# Shaping a minibinder against a CPCC domain protein

The target is a cysteine-rich CPCC domain-containing protein from Actinomycetes, and the sequence here may be just one domain of it. Its site combines strands bearing hydrophobic and acidic side chains, loops offering backbone groups, arginines and tryptophans, and a few helical residues.

Target sequence: MSDHYPCPCCGHRVLDAMPGSYEICPICFWEDDGIQFRRPASPVGANRVSLIEAQQNYQDFGACDRHGSQYVRPPAADESLDPAWRPIDPTRDSFEDWDSDERAPWPDDRSVLCWWLPTFWRRDHPAS

Starting minibinder, 64 residues: RSVMALKKEEFAKENPEDAELVAQVEELDRQGKFGSMTPEQKKAFERFSEFRQETKAELYALLQ

This is the structural model for those sequences.
């Protein structure tokens, strides 16, 4: 029974709150910025790269970006990968355009922003 | 005190005029009007983003 939530970048259960928490993941150095979480292609936010790029970077060299490589560490034994979490799949997961002036108000229930959960509000979102 | 509150507080000490503009952007975002920000608001928000990027390592070290 873990009360930790997965880091959006690496998926390991290290966050004390739902994603969008602004906590810094000790495994991949991603800061859980709500804007970049909600708009994963956004280059603007607490991180030098977008969430989509950070996920690829973690797979490629173990950190959200090259700067973060000096601060990361391997996951501890109790920091397992969340079995429900997965990286963003652009063929199934739809997000607000990062540079658009149209978007919904911030939700009270942040689970609707989590692409890996059944509550995700934009899963298989139809093309406009 | 949240991580974001600490970052806003520090940013405001060093950049008080920008902090007011960032607060305006955050209200626009809450209303779903993020794209309606002025060029001045956009620049202030980008400077806040850079500040967060530059201070992330210091905040991380503090939490160790």
């Amino acid at each position: 029974m873990s009360d930790h939530y997965p880091c959006p970048c690496c998926g390991h259960r290290v966050l004390d709150a739902m994603p969008g928490s602004y906590e810094i993941c000790p495994i991949c150095f991603w800061e859980d910025d709500g804007i970049q979480f909600r708009r994963p292609a956004s280059p603007v936010g607490a991180n030098r790269v977008s969430l989509i790029e950070a996920q690829q970077n973690y797979q490629d060299f173990g950190a959200c970006d090259r700067h973060g490589s000096q601060y990361v560490r391997p996951p501890a034994a109790d920091e397992s990968l969340d079995p429900a979490w997965r990286p963003i799949d652009p063929t199934r997961d739809s997000f607000e355009d990062w540079d658009s002036d149209e978007r919904a108000p911030w939700p009270d229930d942040r689970s609707v922003l989590c692409w890996w959960l059944p509550t995700f509000w934009r899963r298989d979102h139809p093309a406009s | 005190r949240s991580v974001m509150a600490l970052k806003k507080e520090e940013f405001a000490k060093e950049n008080p005029e920008d902090a007011e503009l960032v607060a305006q952007v955050e209200e626009l975002d809450r209303q779903g009007k993020f794209g309606s920000m002025t060029p001045e608001q956009k620049k202030a928000f980008e400077r806040f983003s850079e500040f967060r990027q530059e201070t992330k390592a210091e905040l991380y070290a503090l939490l160790q």

Every structure and binding outcome here comes from computation, with no experimental measurement behind it. Each design is made from the best one so far, called the reference, and compared with it.

## The binder's loop and third helix

What happens with arginine in place of Lys33, in the binder's loop? The replacement is predicted to be neutral. Lysine has no steady partner, and arginine only grazes the target's Asp101. A backbone hydrogen bond appears between binder Gly32 and target Arg103, but the starting design remains the reference.

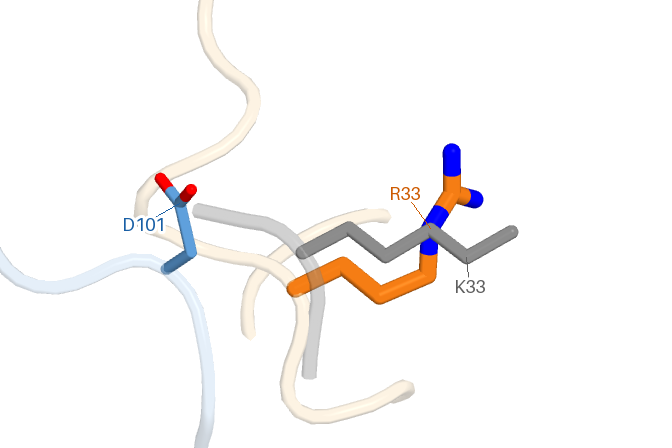
Arginine (orange) in place of binder Lys33 (gray), with the target's Asp101 in blue. Only one of the repeated predictions is pictured each time, with dashes for its possible hydrogen bonds; a bond that most other predictions lack is treated as absent in the text.

How about serine in place of Gly35, in the same loop? Predicted affinity is about the same. Glycine brushes the target's Ser100 and Asp101, whereas serine rests against Asp101. Binder Arg30 also gains a backbone hydrogen bond to target Trp106, with no evident benefit.

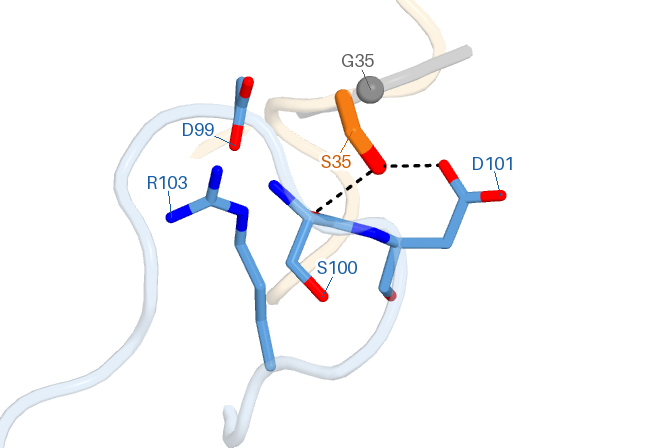
Serine in place of binder Gly35, near target Asp99, Ser100, Asp101 and Arg103.

What if neighbours on the binder's third helix trade side chains, with glutamine in place of Arg52 and arginine in place of Gln53? The design ranks level with the reference. Position 52 loses its salt bridge to target Asp33 but stays against Ala46. Position 53 loses a hydrogen bond to the backbone of target Asn47, while its own backbone gains one to Arg48. Gains and losses may offset each other.

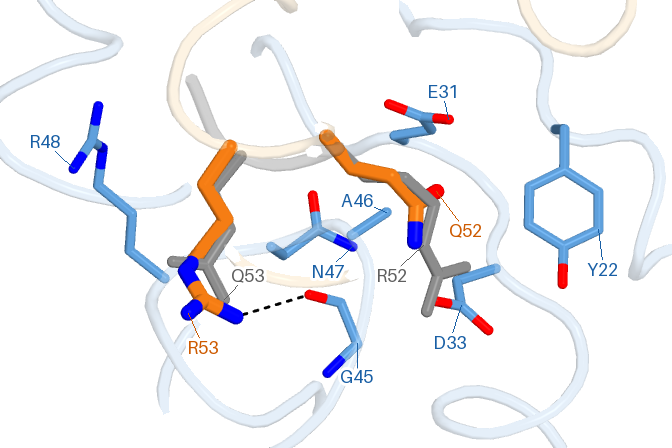
Glutamine in place of binder Arg52 and arginine in place of Gln53, with target residues including Asp33, Ala46, Asn47 and Arg48.

Does tyrosine in place of Phe34, back in the binder's loop, make a difference? The modelled interface is about as good as before. Phenylalanine lies against target Arg103, while the more polar tyrosine only skims Ile35, Arg39 and Trp98.

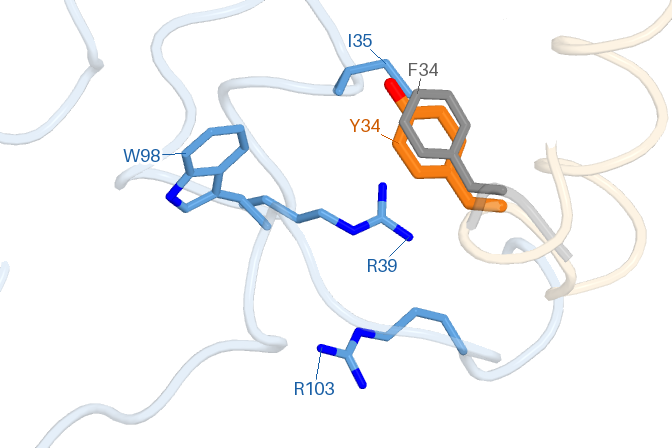
Tyrosine in place of binder Phe34, among target Ile35, Arg39, Trp98 and Arg103.

## Across the binder's helices

What does glutamine in place of Asp29, on the binder's second helix, do? It is predicted to weaken binding. Aspartate forms a salt bridge with target Arg103, and both hydrogen-bonds to and lies against Trp106. Glutamine can hydrogen-bond but lacks the charge. That loss may contribute, although the variant cannot be placed reliably enough to tell.

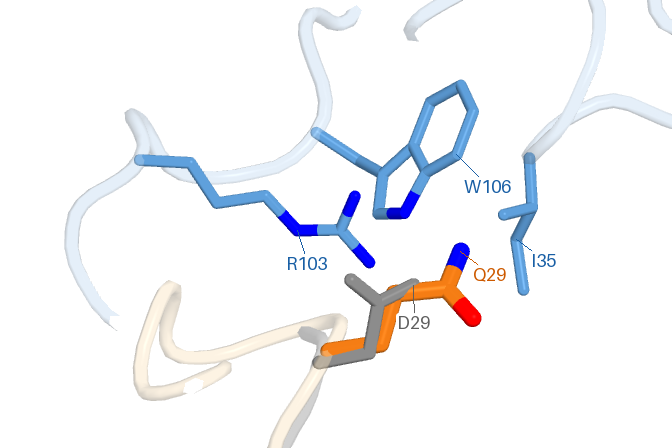
Glutamine in place of binder Asp29, overlaid on the reference pose beside target Ile35, Arg103 and Trp106.

And serine in place of binder Asp29, together with glutamate in place of Ala57 on the third helix? Predicted affinity is far lower. The pair removes the acid that meets target Arg103 and puts a charge where alanine sits against target Tyr71. No dependable pose emerges, and this design alone cannot divide the blame.

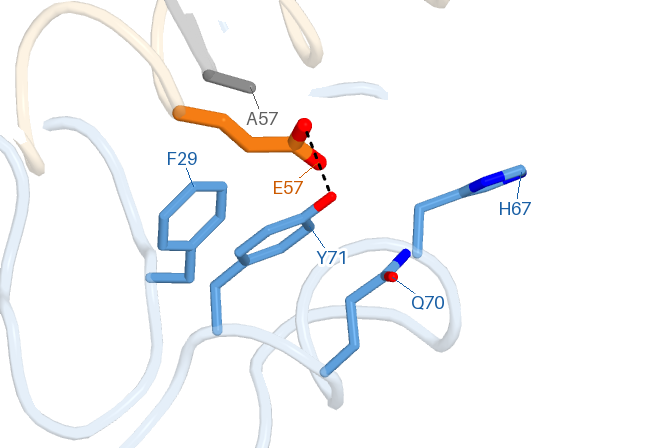
Glutamate in place of binder Ala57, near target Phe29, His67, Gln70 and Tyr71.

How does a ring fare, with phenylalanine in place of binder Asp29? This design ranks far lower. Phenylalanine could in principle lie against target Trp106, but it supplies neither the salt bridge nor the hydrogen bond of aspartate. Its actual contacts remain uncertain.

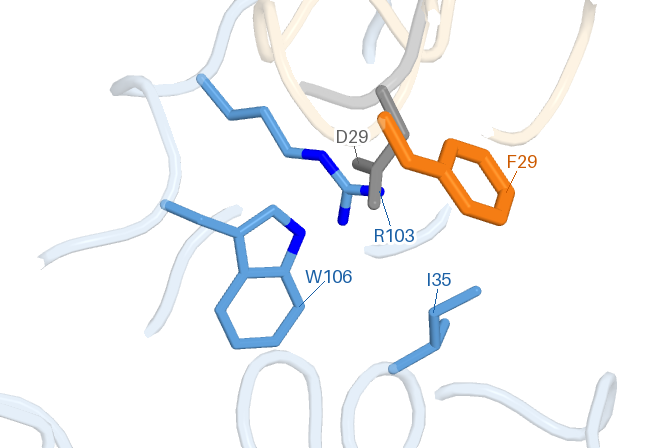
Phenylalanine in place of binder Asp29, laid onto the reference pose with target Ile35, Arg103 and Trp106.

What follows from valine in place of both Arg52 and Lys56, on the binder's third helix? The modelled interface deteriorates. In the reference, Arg52 pairs with target Asp33, while Lys56 lies across target Ile24 and Phe29 and hydrogen-bonds to Asn47 and the Phe29 backbone. Valine is short, nonpolar and less suited to helices. Any of these could matter, but the pose is unresolved and neither replacement is isolated.

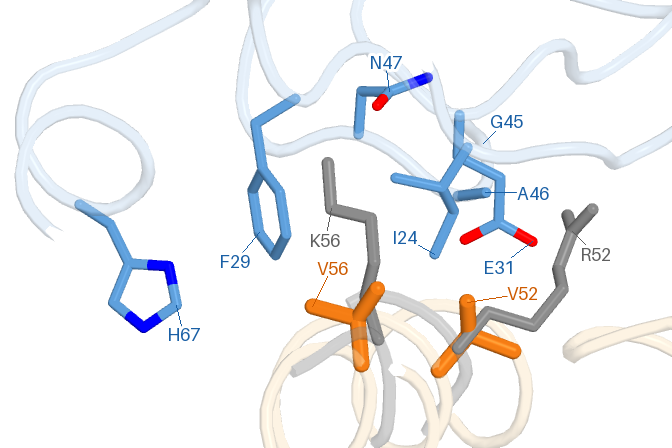
Valines in place of binder Arg52 and Lys56, with target residues including Ile24, Phe29, Ala46 and Asn47.

What about arginine in place of Lys7 on the binder's first helix, with glutamine in place of Glu54 on the third? Together they are predicted to be neutral. Arginine preserves the salt bridge to target Glu31, and position 54 gives up only a glancing contact with target Arg48. Keeping the paired charge while removing a peripheral one plausibly costs little.

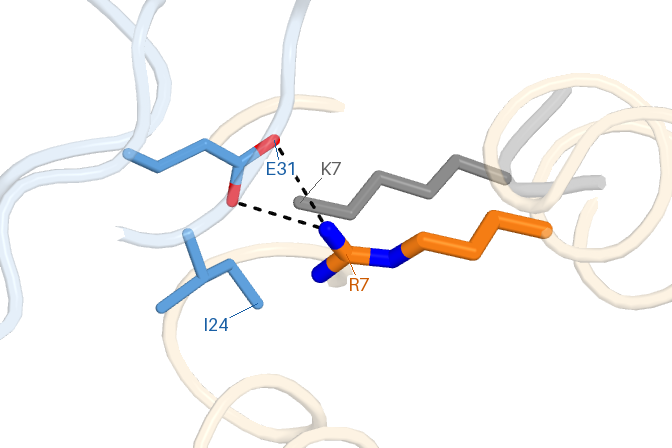
Arginine in place of binder Lys7, beside target Ile24 and Glu31.

What does serine in place of binder Asp29 do by itself? It is predicted to be strongly deleterious. Small and uncharged, serine cannot reproduce the salt bridge to target Arg103, and the model finds no trustworthy arrangement. This replacement is thus enough for a large loss even without glutamate at position 57.

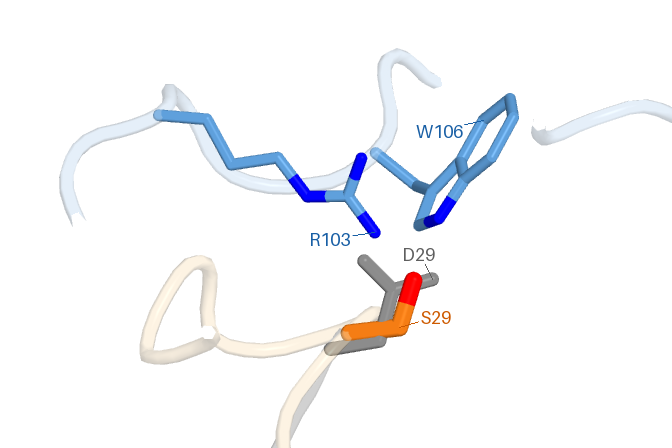
Serine in place of binder Asp29, superimposed on the reference pose near target Arg103 and Trp106.

Suppose the binder has tyrosine in place of Asp29 and glutamine in place of Phe34: what then? Predicted affinity hardly moves. Both side chains leave target Arg103, with tyrosine settling against Ile35 and glutamine against Arg39. An acid at position 29 is therefore not indispensable. The new contacts may compensate, though neither replacement can be credited alone.

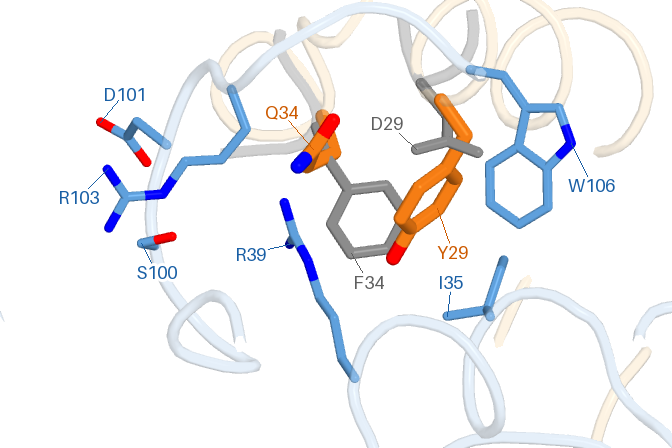
Tyrosine in place of binder Asp29 and glutamine in place of Phe34, with target residues including Ile35, Arg39, Arg103 and Trp106.

Where does isoleucine in place of binder Asp29 land? It ranks far below the reference. This branched hydrocarbon cannot make aspartate's polar contacts with target Arg103 and Trp106. Presumably nothing makes up for them here, but there is no reliable pose to inspect.

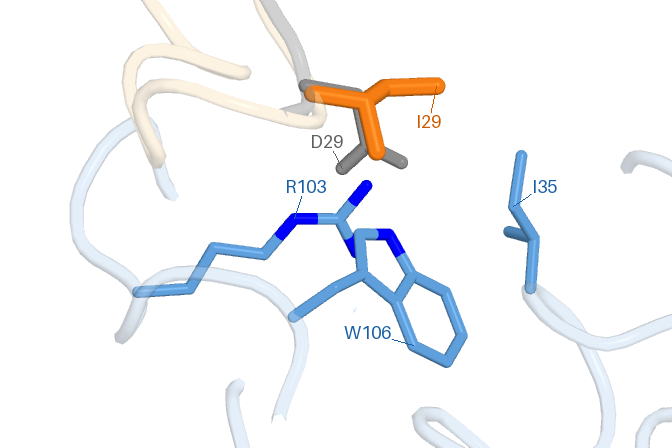
Isoleucine in place of binder Asp29, overlaid on the reference pose with target Ile35, Arg103 and Trp106.

And isoleucine in place of Gln53, on the binder's third helix? The ranking is essentially unchanged. Hydrogen bonds to the backbone of target Gly45 and Asn47 disappear, yet isoleucine still covers Ala46, Asn47 and Arg48. Filling this space may matter more than those bonds do.

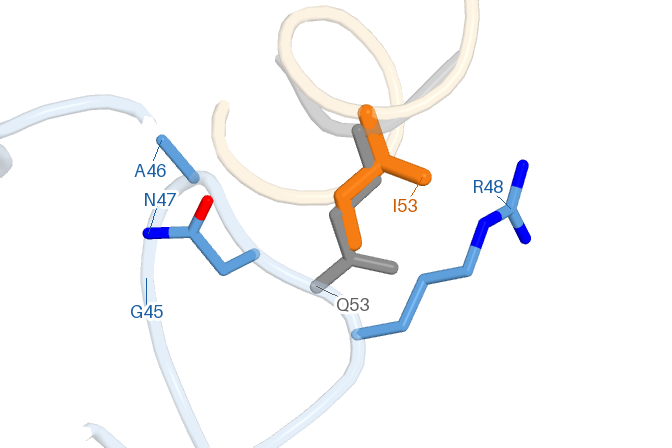
Isoleucine in place of binder Gln53, alongside target Gly45, Ala46, Asn47 and Arg48.

What comes of glutamate in place of binder Asp29, combined with valine in place of Tyr60 on the third helix? The pair is predicted to weaken binding. Glutamate keeps the charge on a longer arm, while valine removes a ring that covers target Ile24, Pro26 and Phe29. Lost packing is a plausible cause, but the pose is uncertain and the two effects cannot be separated.

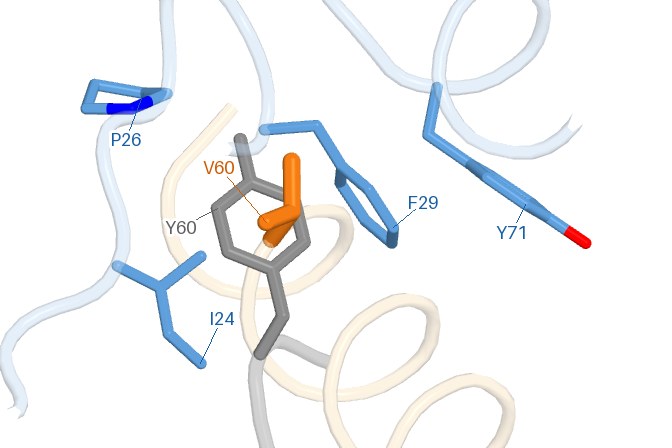
Valine in place of binder Tyr60, near target Ile24, Pro26, Phe29 and Tyr71.

## Along the binder's third helix

Does arginine in place of binder Lys42, early in this helix, change anything? Predicted affinity is higher, and this design becomes the reference. Neither side chain touches the target steadily. Elsewhere, binder Arg30 and Gly32 gain backbone hydrogen bonds to target Trp106 and Arg103, while binder Asp29 loses its salt bridge to Arg103. Each new bond also occurs in neutral designs, so the contacts do not clearly explain the gain.

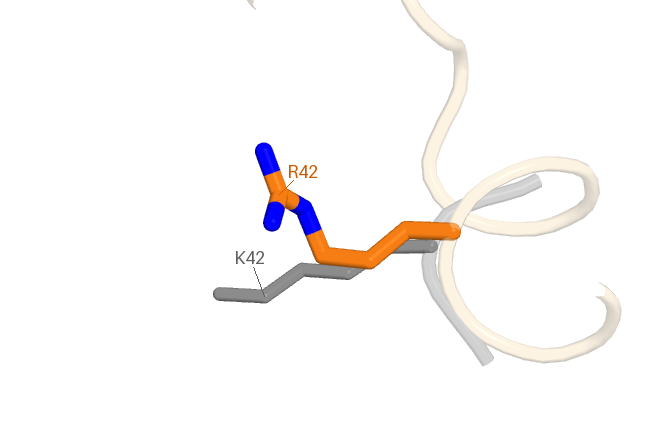
Arginine in place of binder Lys42, with no target residue near enough to draw.

With Arg42 carried forward, how does tryptophan in place of binder Ala57 fare? It ranks lower. Tryptophan meets target Tyr71, as alanine does, but the salt bridge from binder Lys7 to target Glu31 is lost, as is the bond from binder Gly32 to target Arg103. The bulky ring may nudge the binder out of position.

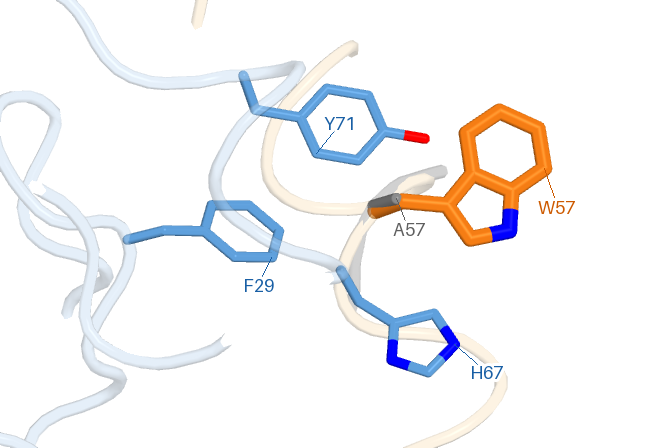
Tryptophan in place of binder Ala57, beside target Phe29, His67 and Tyr71.

What about leucine in place of binder Arg52? The replacement is predicted to be neutral. In this reference, arginine forms salt bridges with target Glu31 and Asp33 and lies against Tyr22 and Ala46. Leucine keeps only the packing, which suggests that those bridges bring little net benefit.

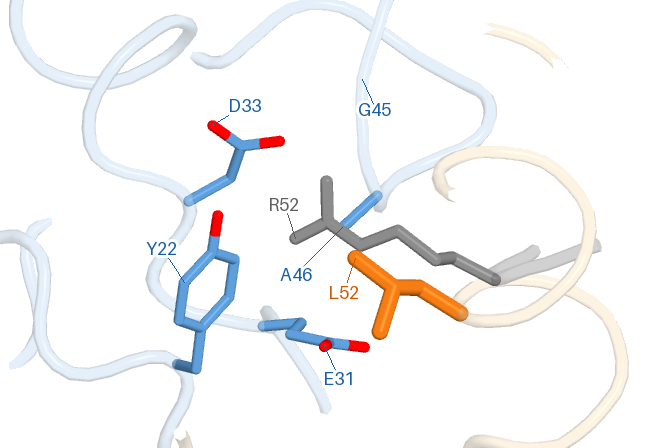
Leucine in place of binder Arg52, among target Tyr22, Glu31, Asp33, Gly45 and Ala46.

And glutamine in place of binder Arg52? The modelled interface improves, so Gln52 joins Arg42 in the reference. Glutamine retains only the contact with target Ala46. Binder Val3 and Ala57 now reach target Ile24 and Phe29, respectively, although binder Gln53 and Tyr60 shed some packing. A neutral, polar side chain may let the binder settle differently. The earlier design containing Gln52 also had Arg53 and Lys42, so context may explain its level ranking.

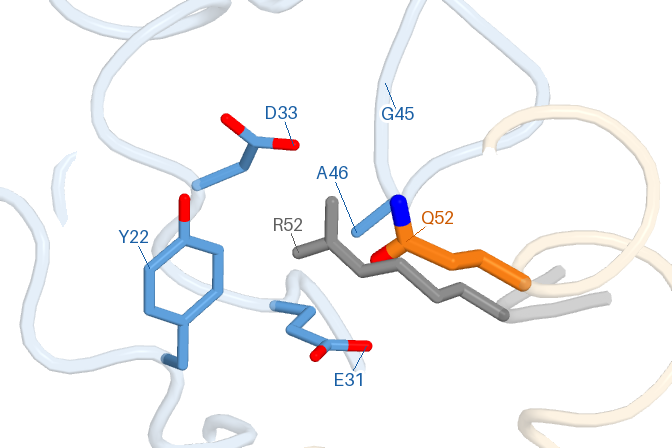
Glutamine in place of binder Arg52, with target Tyr22, Glu31, Asp33, Gly45 and Ala46.

## The binder's second helix

What happens with glutamate in place of binder Asp29 and serine in place of Gln31? The pair is predicted to strengthen binding, and both are kept. By now Asp29 touches target Ile35 and pairs with Arg39. Glutamate keeps these partners, adding a salt bridge to Arg38 and contact with Trp106. Binder Arg42 and Phe45 also gain contact with target Trp98, while position 31 only grazes target Pro105 either way. Glutamate's longer reach is a plausible explanation, but serine's share is not isolated.

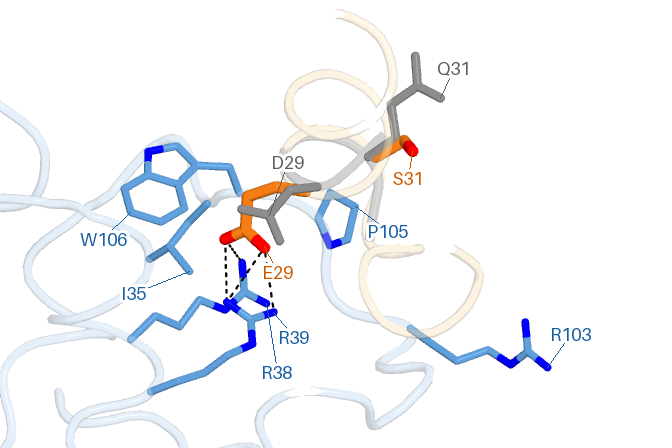
Glutamate in place of binder Asp29 and serine in place of Gln31, with target residues including Ile35, Arg38, Arg39, Pro105 and Trp106.

## The interface as a whole

The best design carries Glu29, Ser31, Arg42 and Gln52. It ranks far higher than the start, and its interface is predicted with confidence.

Final sequence: RSVMALKKEEFAKENPEDAELVAQVEELERSGKFGSMTPEQRKAFERFSEFQQETKAELYALLQ

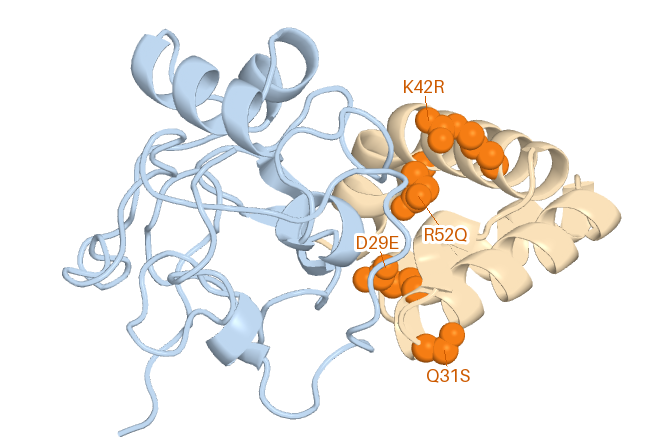
The final complex, with the target pale blue, the binder pale orange and side chains that differ from the start as orange spheres.

So what does this target want from a binder? The predictions favor an acid at binder position 29, in the best design a glutamate reaching target Arg38 and Arg39. Nearby, binder Phe34 and Phe45 supply aromatic surface against target Ile35 and Trp98, and arginine is preferred to lysine at position 42.

On the target's strands, the favored design sets binder Val3, Met4, Tyr60 and the long chain of Lys56 against the patch formed by target Tyr22, Ile24 and Phe29, with a positive charge at binder position 7 for target Glu31. Along the target's loop from Gly45 to Arg48, binder Ser49 and Gln53 hydrogen-bond to the backbone, though isoleucine is tolerated at 53. Glutamine is favored at 52, and a small alanine at 57.

The predictions argue against tryptophan at binder position 57 and against removing the acid at 29, a loss tolerated only with Tyr29 and Gln34 together. They also suggest caution about shortening binder Lys56 or Tyr60 to valine, although that evidence comes only from paired replacements.